# A minibinder on the surface of a reverse transcriptase-like protein

The surface covered by the starting binder ran from a loop, across a stretch of strand, to the beginning of a helix. It belonged to a reverse transcriptase-like protein from an Actinomycetes bacterium, and the binder was a helical miniprotein of 64 residues. The structures and binding effects described here, however plausible, were computed rather than measured.

Target sequence: MEVDLCRLLRQAPARPDRQPVVVVVRLFTDGGARGNPGPAAYAYVLEREDGEVLASEGRAIGVATNNVAEYSGLVEGLRKAIELGLTHVELVSDSELMVKQMRGEYRVKNEGLKELFLEASRLARTVGTVEYRHVRREQNKLADQLVNDALDAAE

Starting binder: PDFYDDAYESDRLFAEMVAMVERGASDEEFEAWLERNGIARDPRKARRYRAYFAQMRAERRRRQ

A model of the two together, with the target as the first chain:
Amino acid sequence: MEVDLCRLLRQAPARPDRQPVVVVVRLFTDGGARGNPGPAAYAYVLEREDGEVLASEGRAIGVATNNVAEYSGLVEGLRKAIELGLTHVELVSDSELMVKQMRGEYRVKNEGLKELFLEASRLARTVGTVEYRHVRREQNKLADQLVNDALDAAE
Amino acid sequence: PDFYDDAYESDRLFAEMVAMVERGASDEEFEAWLERNGIARDPRKARRYRAYFAQMRAERRRRQ
């Protein structure tokens, strides 16, 4: 019944680099502040390609900016993706700035946003594969509605 | 392509308010900050920012 731990560790096959992704999940995110800065909220929706919503949340975060709220949605959405064991996620956002920053196309100079950017980057690496797509607001309606609902509830 | 940090005034102002809250800035320091940033001359905006500062201070006290 004894297991040769040294042999197992030395002989363990290289962990598969990453298993092929069999399920593509879209992470819709949004965030906003009323007054900017002002009362702010984020939302995320994790949705399978067939339209099944795996998880969603809208949450007020107190006083913040539009950009802080947008990044908060990304961070919390990626945390939920990790909790659900997802390894390939397509981020969908109407924040062109955030999408370009996460793609490495724009630099993040603001210190407060930089902290959120670094955390989002760490979480994305933990997921495995995260792709970033910018869409118009009209193509992000559920997340947008969740933000507005959260702000209305917090009034 | 150029990489740009979002240097929008709103993010700068928010970061400065966070810093004031974190160091326990006085009401006098905050009012001076409103003056320096041209916020005090707009009474409605100044009222909003005062409410924000108070709310942020209250939230910080709850986390302590």

On the binder's first helix, Ser10 hydrogen bonded to target Asn36, and Asp11 to target Thr65 and Asn67, while Phe14 lay against target Pro37, Val63, Ala64, Thr65 and Val68. From its third helix, Tyr49, Tyr52 and Met56 covered the patch around target Pro37 and Val63. Each trial was made on the best design so far, the reference, and compared with it.

## The patch around target Pro37 and Val63

Trial 1 changed serine 10 to leucine and tyrosine 52 to aspartate. The serine had bonded to the backbone of target Asn36, and the tyrosine had covered target Pro37, Gly38, Pro39 and Val63. The predicted binding outlook was strongly negative. The variant could not be placed reliably, so I can only suspect the loss of a hydrogen bond, a charge on a nonpolar patch, or both.

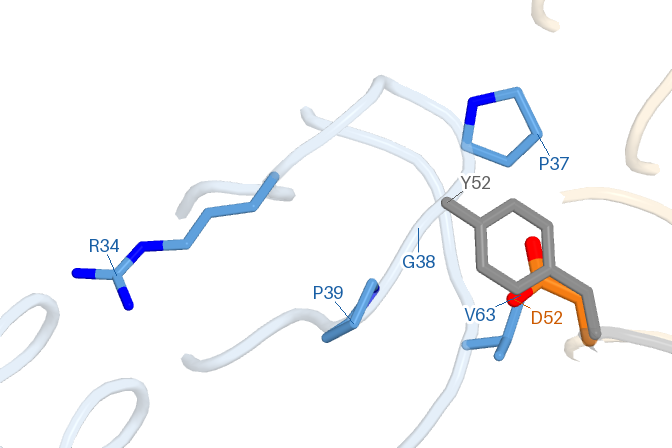
Tyrosine 52 to aspartate, laid onto the earlier pose near target Pro37 and Val63, with the old side chain gray, the new one orange and target residues blue. In every panel, a dashed line is a polar contact in that particular model; a bond that most other predictions lack is treated as absent in the text.

Trial 2 changed tyrosine 49 to arginine and methionine 56 to phenylalanine, at positions resting on target Pro37 and Val63 respectively. For this pair, the computed verdict was very unfavorable. Both new residues kept those partners, but binder Phe14 lost target Val68 and binder Tyr52 lost target Pro39. The neighboring packing may have been disturbed, though that hardly explains so large a decline.

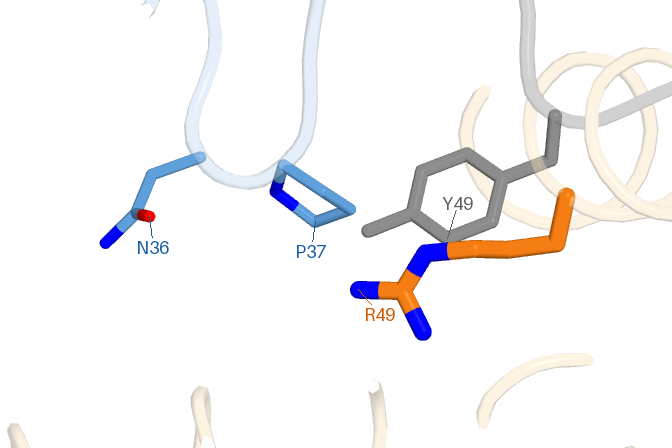
Tyrosine 49 to arginine, beside target Asn36 and Pro37.

Trial 3 changed tyrosine 49 to arginine, over target Pro37, and glutamine 55 to alanine, where the glutamine had grazed target Gly62 and Val63. With these introduced, much looser binding was expected, and no dependable binding position emerged. Arginine 49 was common to this trial and the last, which made it a suspect, but it was never tried alone.

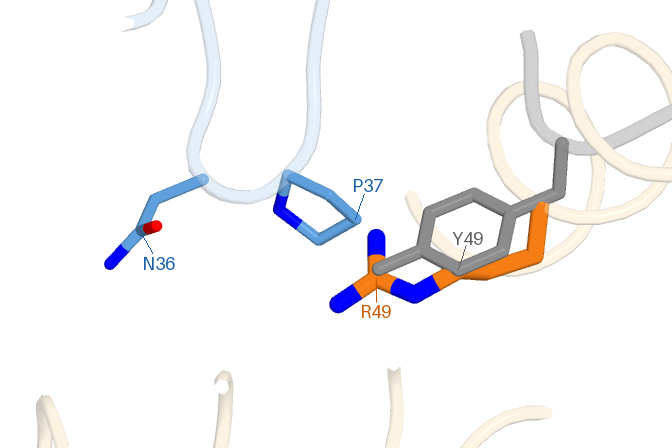
Tyrosine 49 to arginine, with target Asn36 and Pro37.

Trial 4 changed only tyrosine 52 to alanine, removing the ring from target Pro37, Gly38, Pro39 and Val63. The modelled outlook was positive, and this became the reference. The alanine merely brushed the target, but binder Gln55 now packed against target Val63, and binder Tyr8 met target Lys109 and bonded to its backbone. The bulky ring had probably kept the helices from settling more favorably.

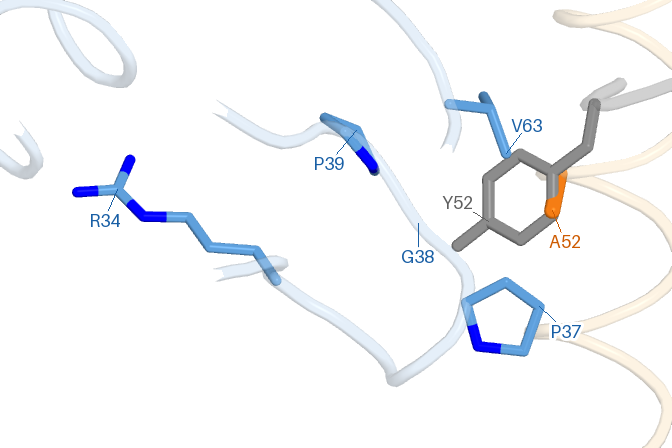
Tyrosine 52 to alanine, over target Pro37, Gly38, Pro39 and Val63.

## The polar surface from target Asn36 to Lys109

Trial 5 changed serine 10 to aspartate. In the new reference, the serine bonded to both the backbone and side chain of target Asn36. The predicted verdict was unfavorable. The aspartate only skimmed target Asn36 and Thr65, and although binder Arg48 picked up Asn36, binder Tyr8 and Glu59 lost their bonds to the target backbone. A carboxylate cannot donate a hydrogen bond as a hydroxyl can, which may have mattered.

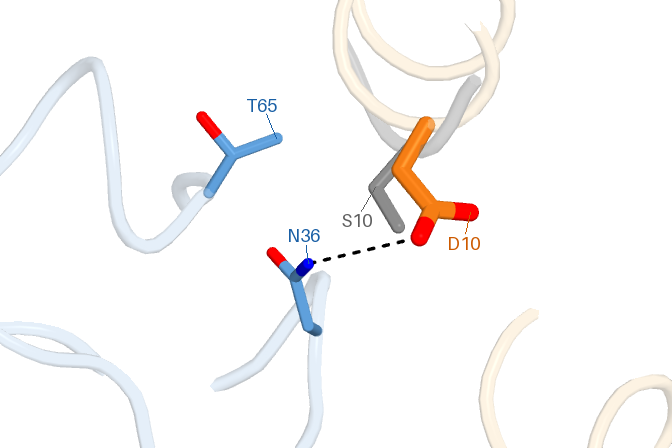
Serine 10 to aspartate, near target Asn36 and Thr65.

Trial 6 changed alanine 7 to glutamate and serine 10 to threonine. The alanine's backbone had bonded to target Asn67, and the serine to target Asn36. With both in place, tighter binding was predicted, and both were kept. Binder Glu7 bonded to Asn67 through its side chain, Thr10 packed against Asn36, and Arg48 bonded to that residue's backbone. Binder Asp11 also gained target Asn110, while Tyr8 lost some contacts. The new polar network plausibly helped, but I could not divide the credit.

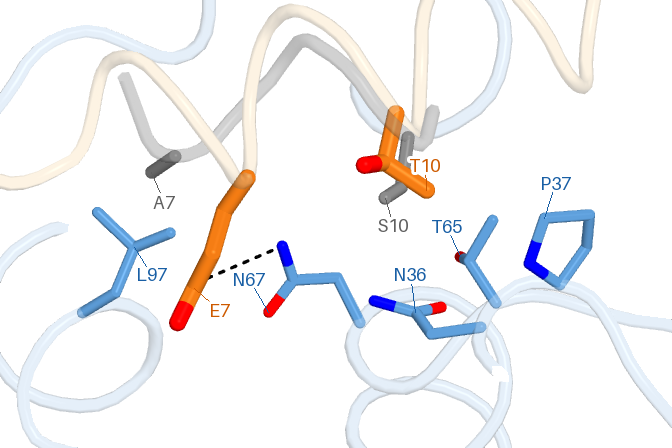
Serine 10 to threonine and alanine 7 to glutamate, with target Asn36, Asn67 and Leu97.

Trial 7 changed phenylalanine 3 to lysine and tyrosine 8 to glutamate. The phenylalanine had scarcely reached target Glu96 and Lys100, while the tyrosine lay against target Lys109 and Asn110. The computed outlook was positive, and the pair was carried forward. Binder Lys3 formed a salt bridge with target Glu96, and binder Glu8 formed another with target Lys109 while bonding to target Tyr106. Nearby, binder Tyr4 gained target Lys100 and binder Glu7 gained target Leu97. Matching the exposed charges seemed the likely benefit.

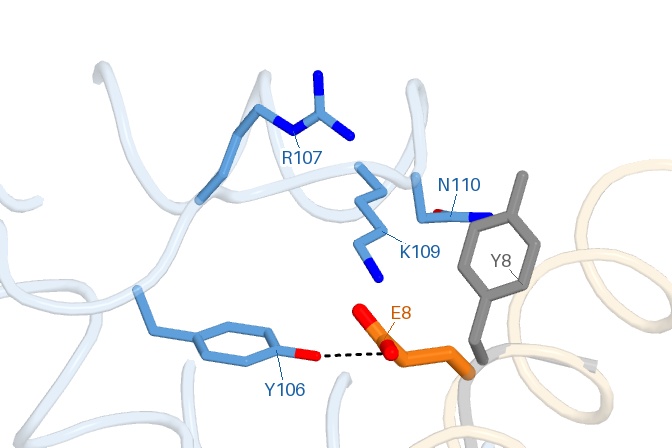
Tyrosine 8 to glutamate, beside target Tyr106, Lys109 and Asn110.

Trial 8 changed lysine 3 to leucine and aspartate 11 to leucine. The lysine had paired with target Glu96, and the aspartate had bonded to target Thr65 and Asn67. The modelled verdict was very unfavorable. Binder Leu3 made no lasting contact, and Leu11 lay against target Thr65, Asn110 and Leu113 without hydrogen bonds. Nonpolar packing apparently could not replace the polar interactions.

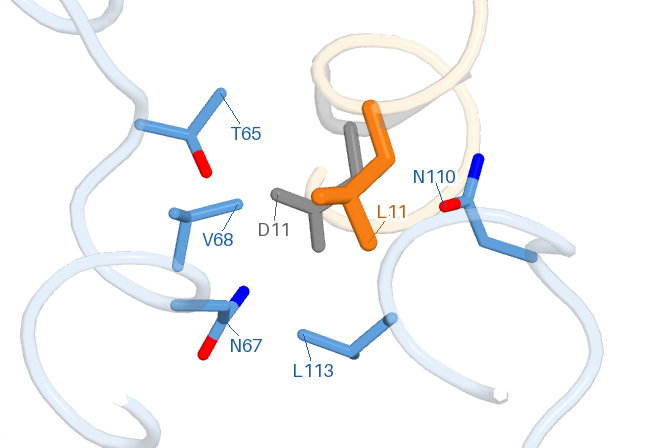
Aspartate 11 to leucine, among target Thr65, Asn67, Asn110 and Leu113.

## The target's Tyr106 loop and Val63 strand

Trial 9 changed glutamate 8 to tryptophan and arginine 48 to serine. The glutamate had held target Tyr106 and Lys109, and the arginine target Gly35 and Asn36. With these changes, looser binding was expected. The tryptophan spread over target Tyr106, Val108, Lys109 and Asn110 but made no salt bridge or hydrogen bond, and the serine hardly reached the target. Either loss of polar contact could have outweighed the broader packing.

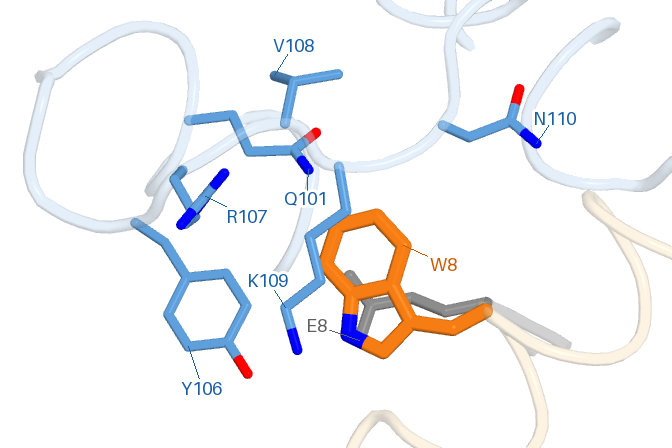
Glutamate 8 to tryptophan, against target Tyr106, Val108, Lys109 and Asn110.

Trial 10 changed glutamate 8 to phenylalanine and phenylalanine 14 to arginine, replacing a partner of target Lys109 and the ring on target Val63, Ala64, Thr65 and Val68. The predicted outlook was strongly negative. There was no trustworthy complex to inspect. A charge in that largely nonpolar seat would probably be costly, though removing the glutamate may also have contributed.

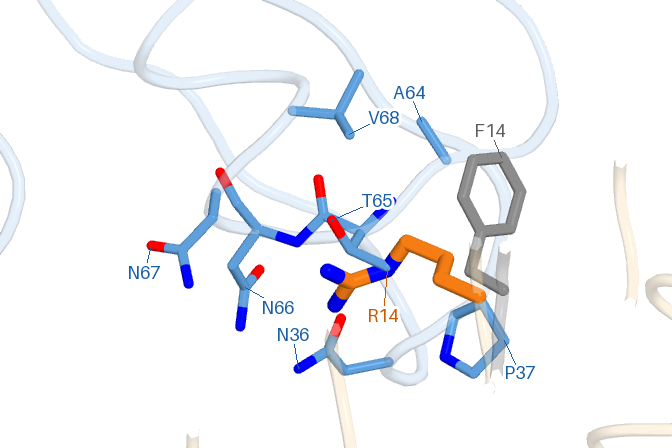
Phenylalanine 14 to arginine, laid onto the earlier pose near target Ala64, Thr65 and Val68.

Trial 11 changed glutamate 8 to tryptophan, again at target Tyr106 and Lys109, and glutamate 59 to proline. Binder Glu59 had touched target Gly62 and bonded to the backbone of target Val63. The computed verdict was unfavorable. The tryptophan only packed against target Lys109 and Asn110, and the proline had no stable partner. Beyond the missing polar bonds, proline may have strained the third helix.

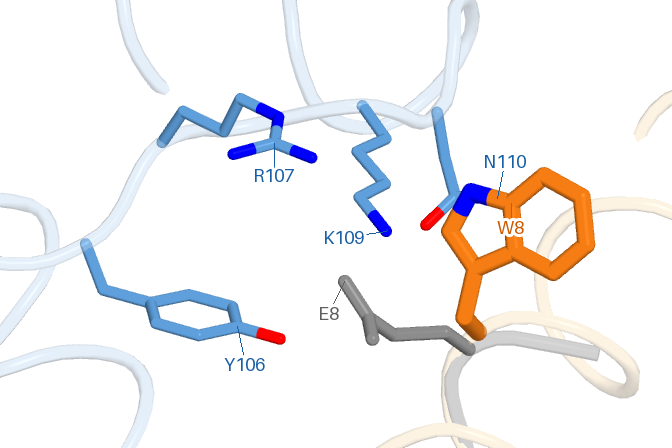
Glutamate 8 to tryptophan, near target Tyr106, Lys109 and Asn110.

Trial 12 changed threonine 10 to aspartate and alanine 52 to tyrosine. The threonine had rested on target Asn36, and the alanine had brushed target Pro37 and Val63. With both introduced, much looser binding was predicted. The aspartate bonded to Asn36 and the tyrosine regained most of its old patch, but binder Arg48, Gln55 and Glu59 all lost packing. This agreed with trials 4 and 5, where each of these residues had been the poorer choice.

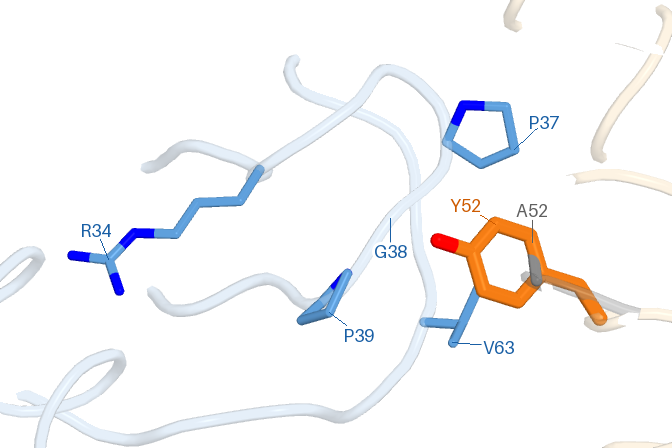
Alanine 52 to tyrosine, over target Pro37, Gly38 and Val63.

## The target helices and the surface beside them

Trial 13 changed tyrosine 4 to arginine and glutamate 59 to methionine. The tyrosine had bonded to target Glu96 and Lys100 while lying on target Leu97 and Tyr106, and the glutamate had bonded to target Val63. The modelled outlook was negative. Both replacements kept the packing but lost those bonds. Although the arginine bonded to Tyr106, binder Asp2 let go of target Tyr106 and Lys109, suggesting a wider disturbance of the polar network.

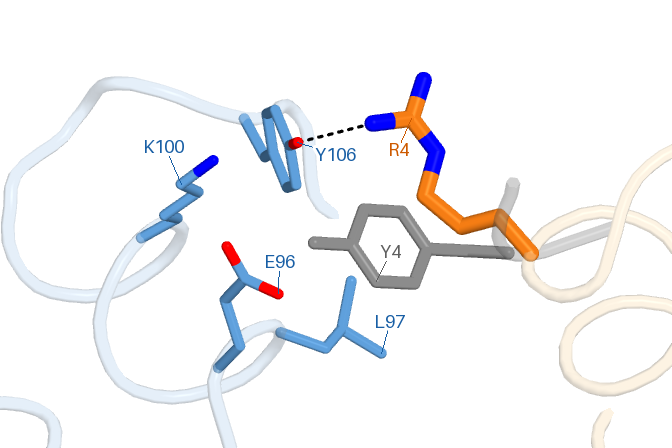
Tyrosine 4 to arginine, among target Glu96, Leu97, Lys100 and Tyr106.

Trial 14 changed aspartate 11 to glutamate, lengthening the side chain that bonded to target Thr65 and Asn67. The predicted verdict was unfavorable. The glutamate kept those bonds, but binder Glu7 lost both target Asn67 and Leu97. I inferred that the extra methylene was accommodated at this neighbor's expense.

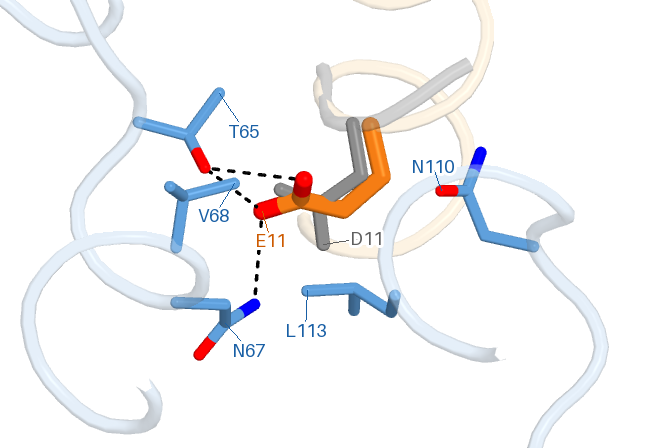
Aspartate 11 to glutamate, with target Thr65, Asn67 and Asn110.

Trial 15 changed alanine 15 to glycine, where the methyl group had been only just within reach of the target, at Asn110. With this change, binding was expected to stay about the same, and the reference was retained. The glycine had no persistent contact, so there was probably little to lose.

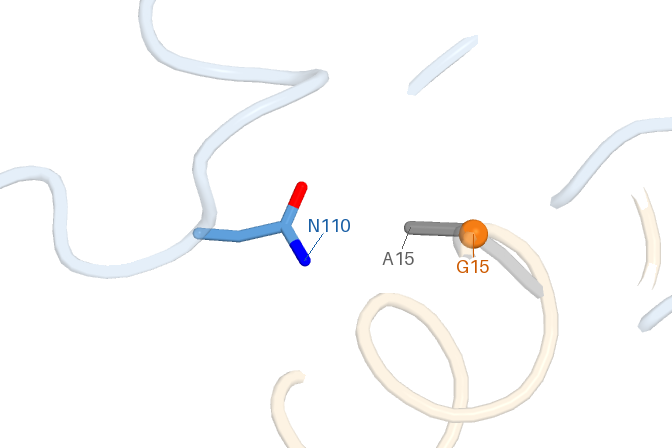
Alanine 15 to glycine, near target Asn110.

Trial 16 changed phenylalanine 14 to valine and alanine 52 to proline. The ring had covered target Val63, Ala64, Thr65 and Val68, and the alanine had grazed target Pro37 and Val63. The computed outlook was strongly negative. The valine reached only target Pro37 and Thr65, the proline sat on Pro37, and binder Arg48 and Glu59 lost packing. An underfilled seat, a distorted third helix or both could have been responsible.

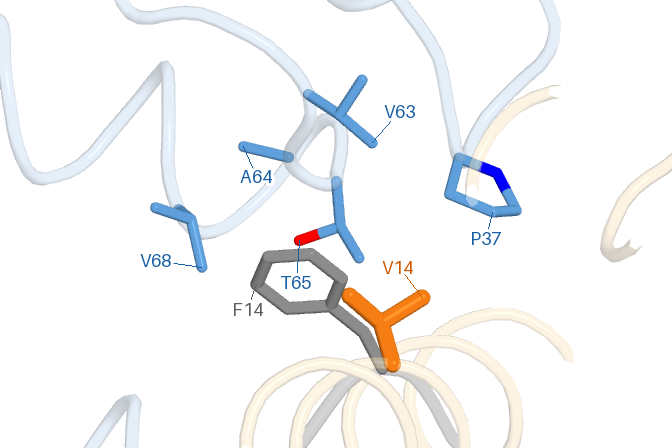
Phenylalanine 14 to valine, with target Pro37, Val63, Thr65 and Val68.

Trial 17 changed glutamate 7 to lysine and arginine 12 to lysine. The glutamate had bonded to target Asn67 and leaned on target Leu97, while the arginine skimmed target Asn110. With the two lysines, looser binding was predicted. Binder Lys7 kept only a glancing contact with Asn67, and Lys12 stayed as peripheral as the arginine, so the contacts pointed toward position 7.

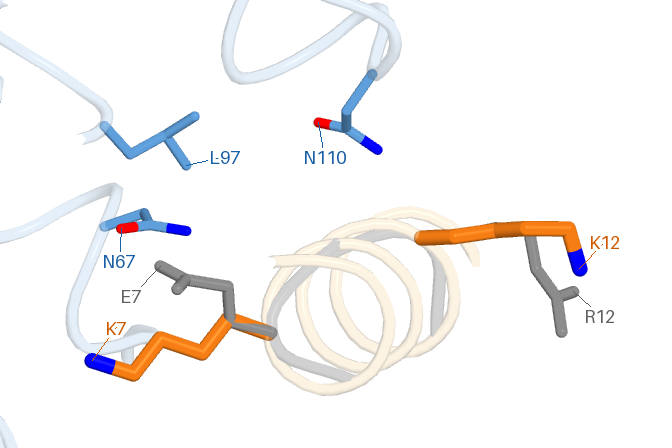
Glutamate 7 to lysine and arginine 12 to lysine, with target Asn67, Leu97 and Asn110.

Trial 18 changed lysine 3 to alanine and tyrosine 4 to methionine. Both old residues had engaged target Glu96, and the tyrosine also bonded to target Lys100. The modelled outlook was negative. The methionine still covered target Leu97 and Tyr106, but the alanine lost touch, and binder Asp2 again released its partners. Packing alone seemed insufficient at this charged edge.

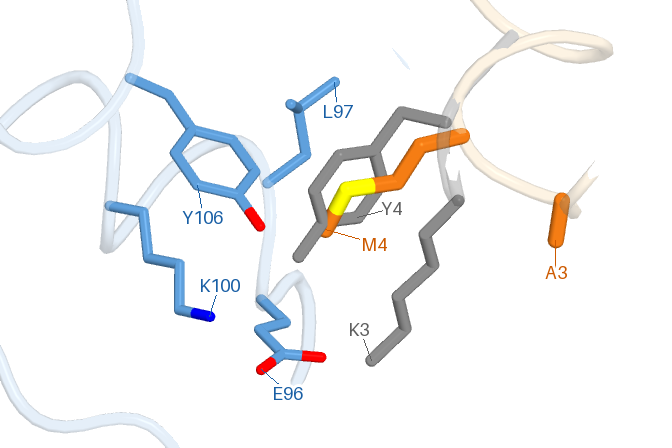
Tyrosine 4 to methionine and lysine 3 to alanine, near target Glu96, Leu97, Lys100 and Tyr106.

Trial 19 changed arginine 12 to lysine alone, at the fringe of target Asn110. The predicted verdict was neutral, and the reference stood. The lysine made the same faint contact, which suggested that replacing binder Glu7 had caused the decline in trial 17.

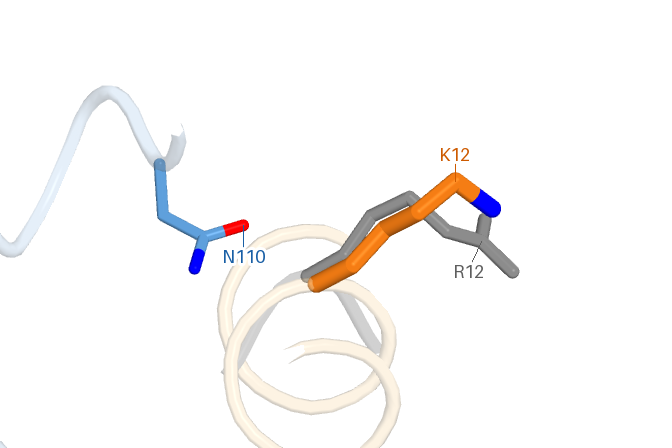
Arginine 12 to lysine, beside target Asn110.

## The interface as a whole

The best design was the one from trial 7, with a confidently modelled interface and far better predicted binding than the start. It carried phenylalanine 3 to lysine, alanine 7 to glutamate, tyrosine 8 to glutamate, serine 10 to threonine and tyrosine 52 to alanine.

Final binder: PDKYDDEEETDRLFAEMVAMVERGASDEEFEAWLERNGIARDPRKARRYRAAFAQMRAERRRRQ

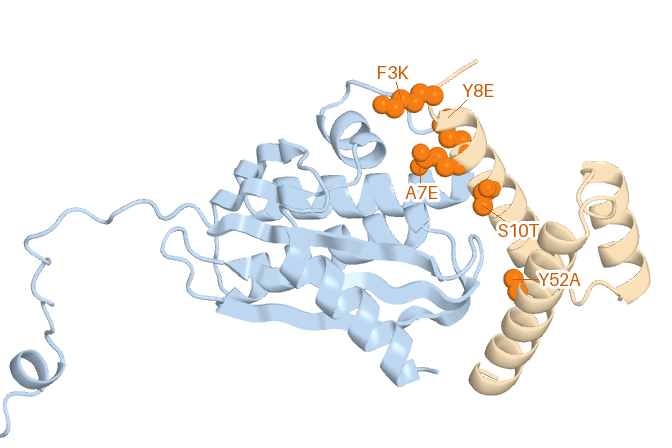
The final complex, with the target pale blue, the binder pale orange and the side chains that differ from the start as orange spheres.

The predictions favored a large nonpolar anchor, binder Phe14, on target Val63, Ala64, Thr65 and Val68, with closely fitted polar residues beside it. These were a short acid at binder position 11 for target Thr65 and Asn67, glutamate at 7 for target Asn67 and Leu97, and a small hydroxyl-bearing residue at 10 for target Asn36. At the charged edge, they favored binder Lys3 opposite target Glu96, binder Asp2 and Glu8 opposite target Lys109, and a tyrosine at 4 that could both pack and hydrogen bond.

On the binder's third helix, the favored arrangement had a small alanine at 52, with Arg48 and Glu59 bonding to the target backbone, Tyr49 on target Pro37, and Gln55 and Met56 on target Val63. Binder positions 12 and 15 tolerated the modest changes tried. The predictions argued most directly against tyrosine at 52, aspartate at 10, a longer acid at 11 and lysine at 7. Paired changes also cautioned against arginine at 49, proline in the third helix, removing the ring at 14, and trading matched polar contacts for hydrophobic bulk.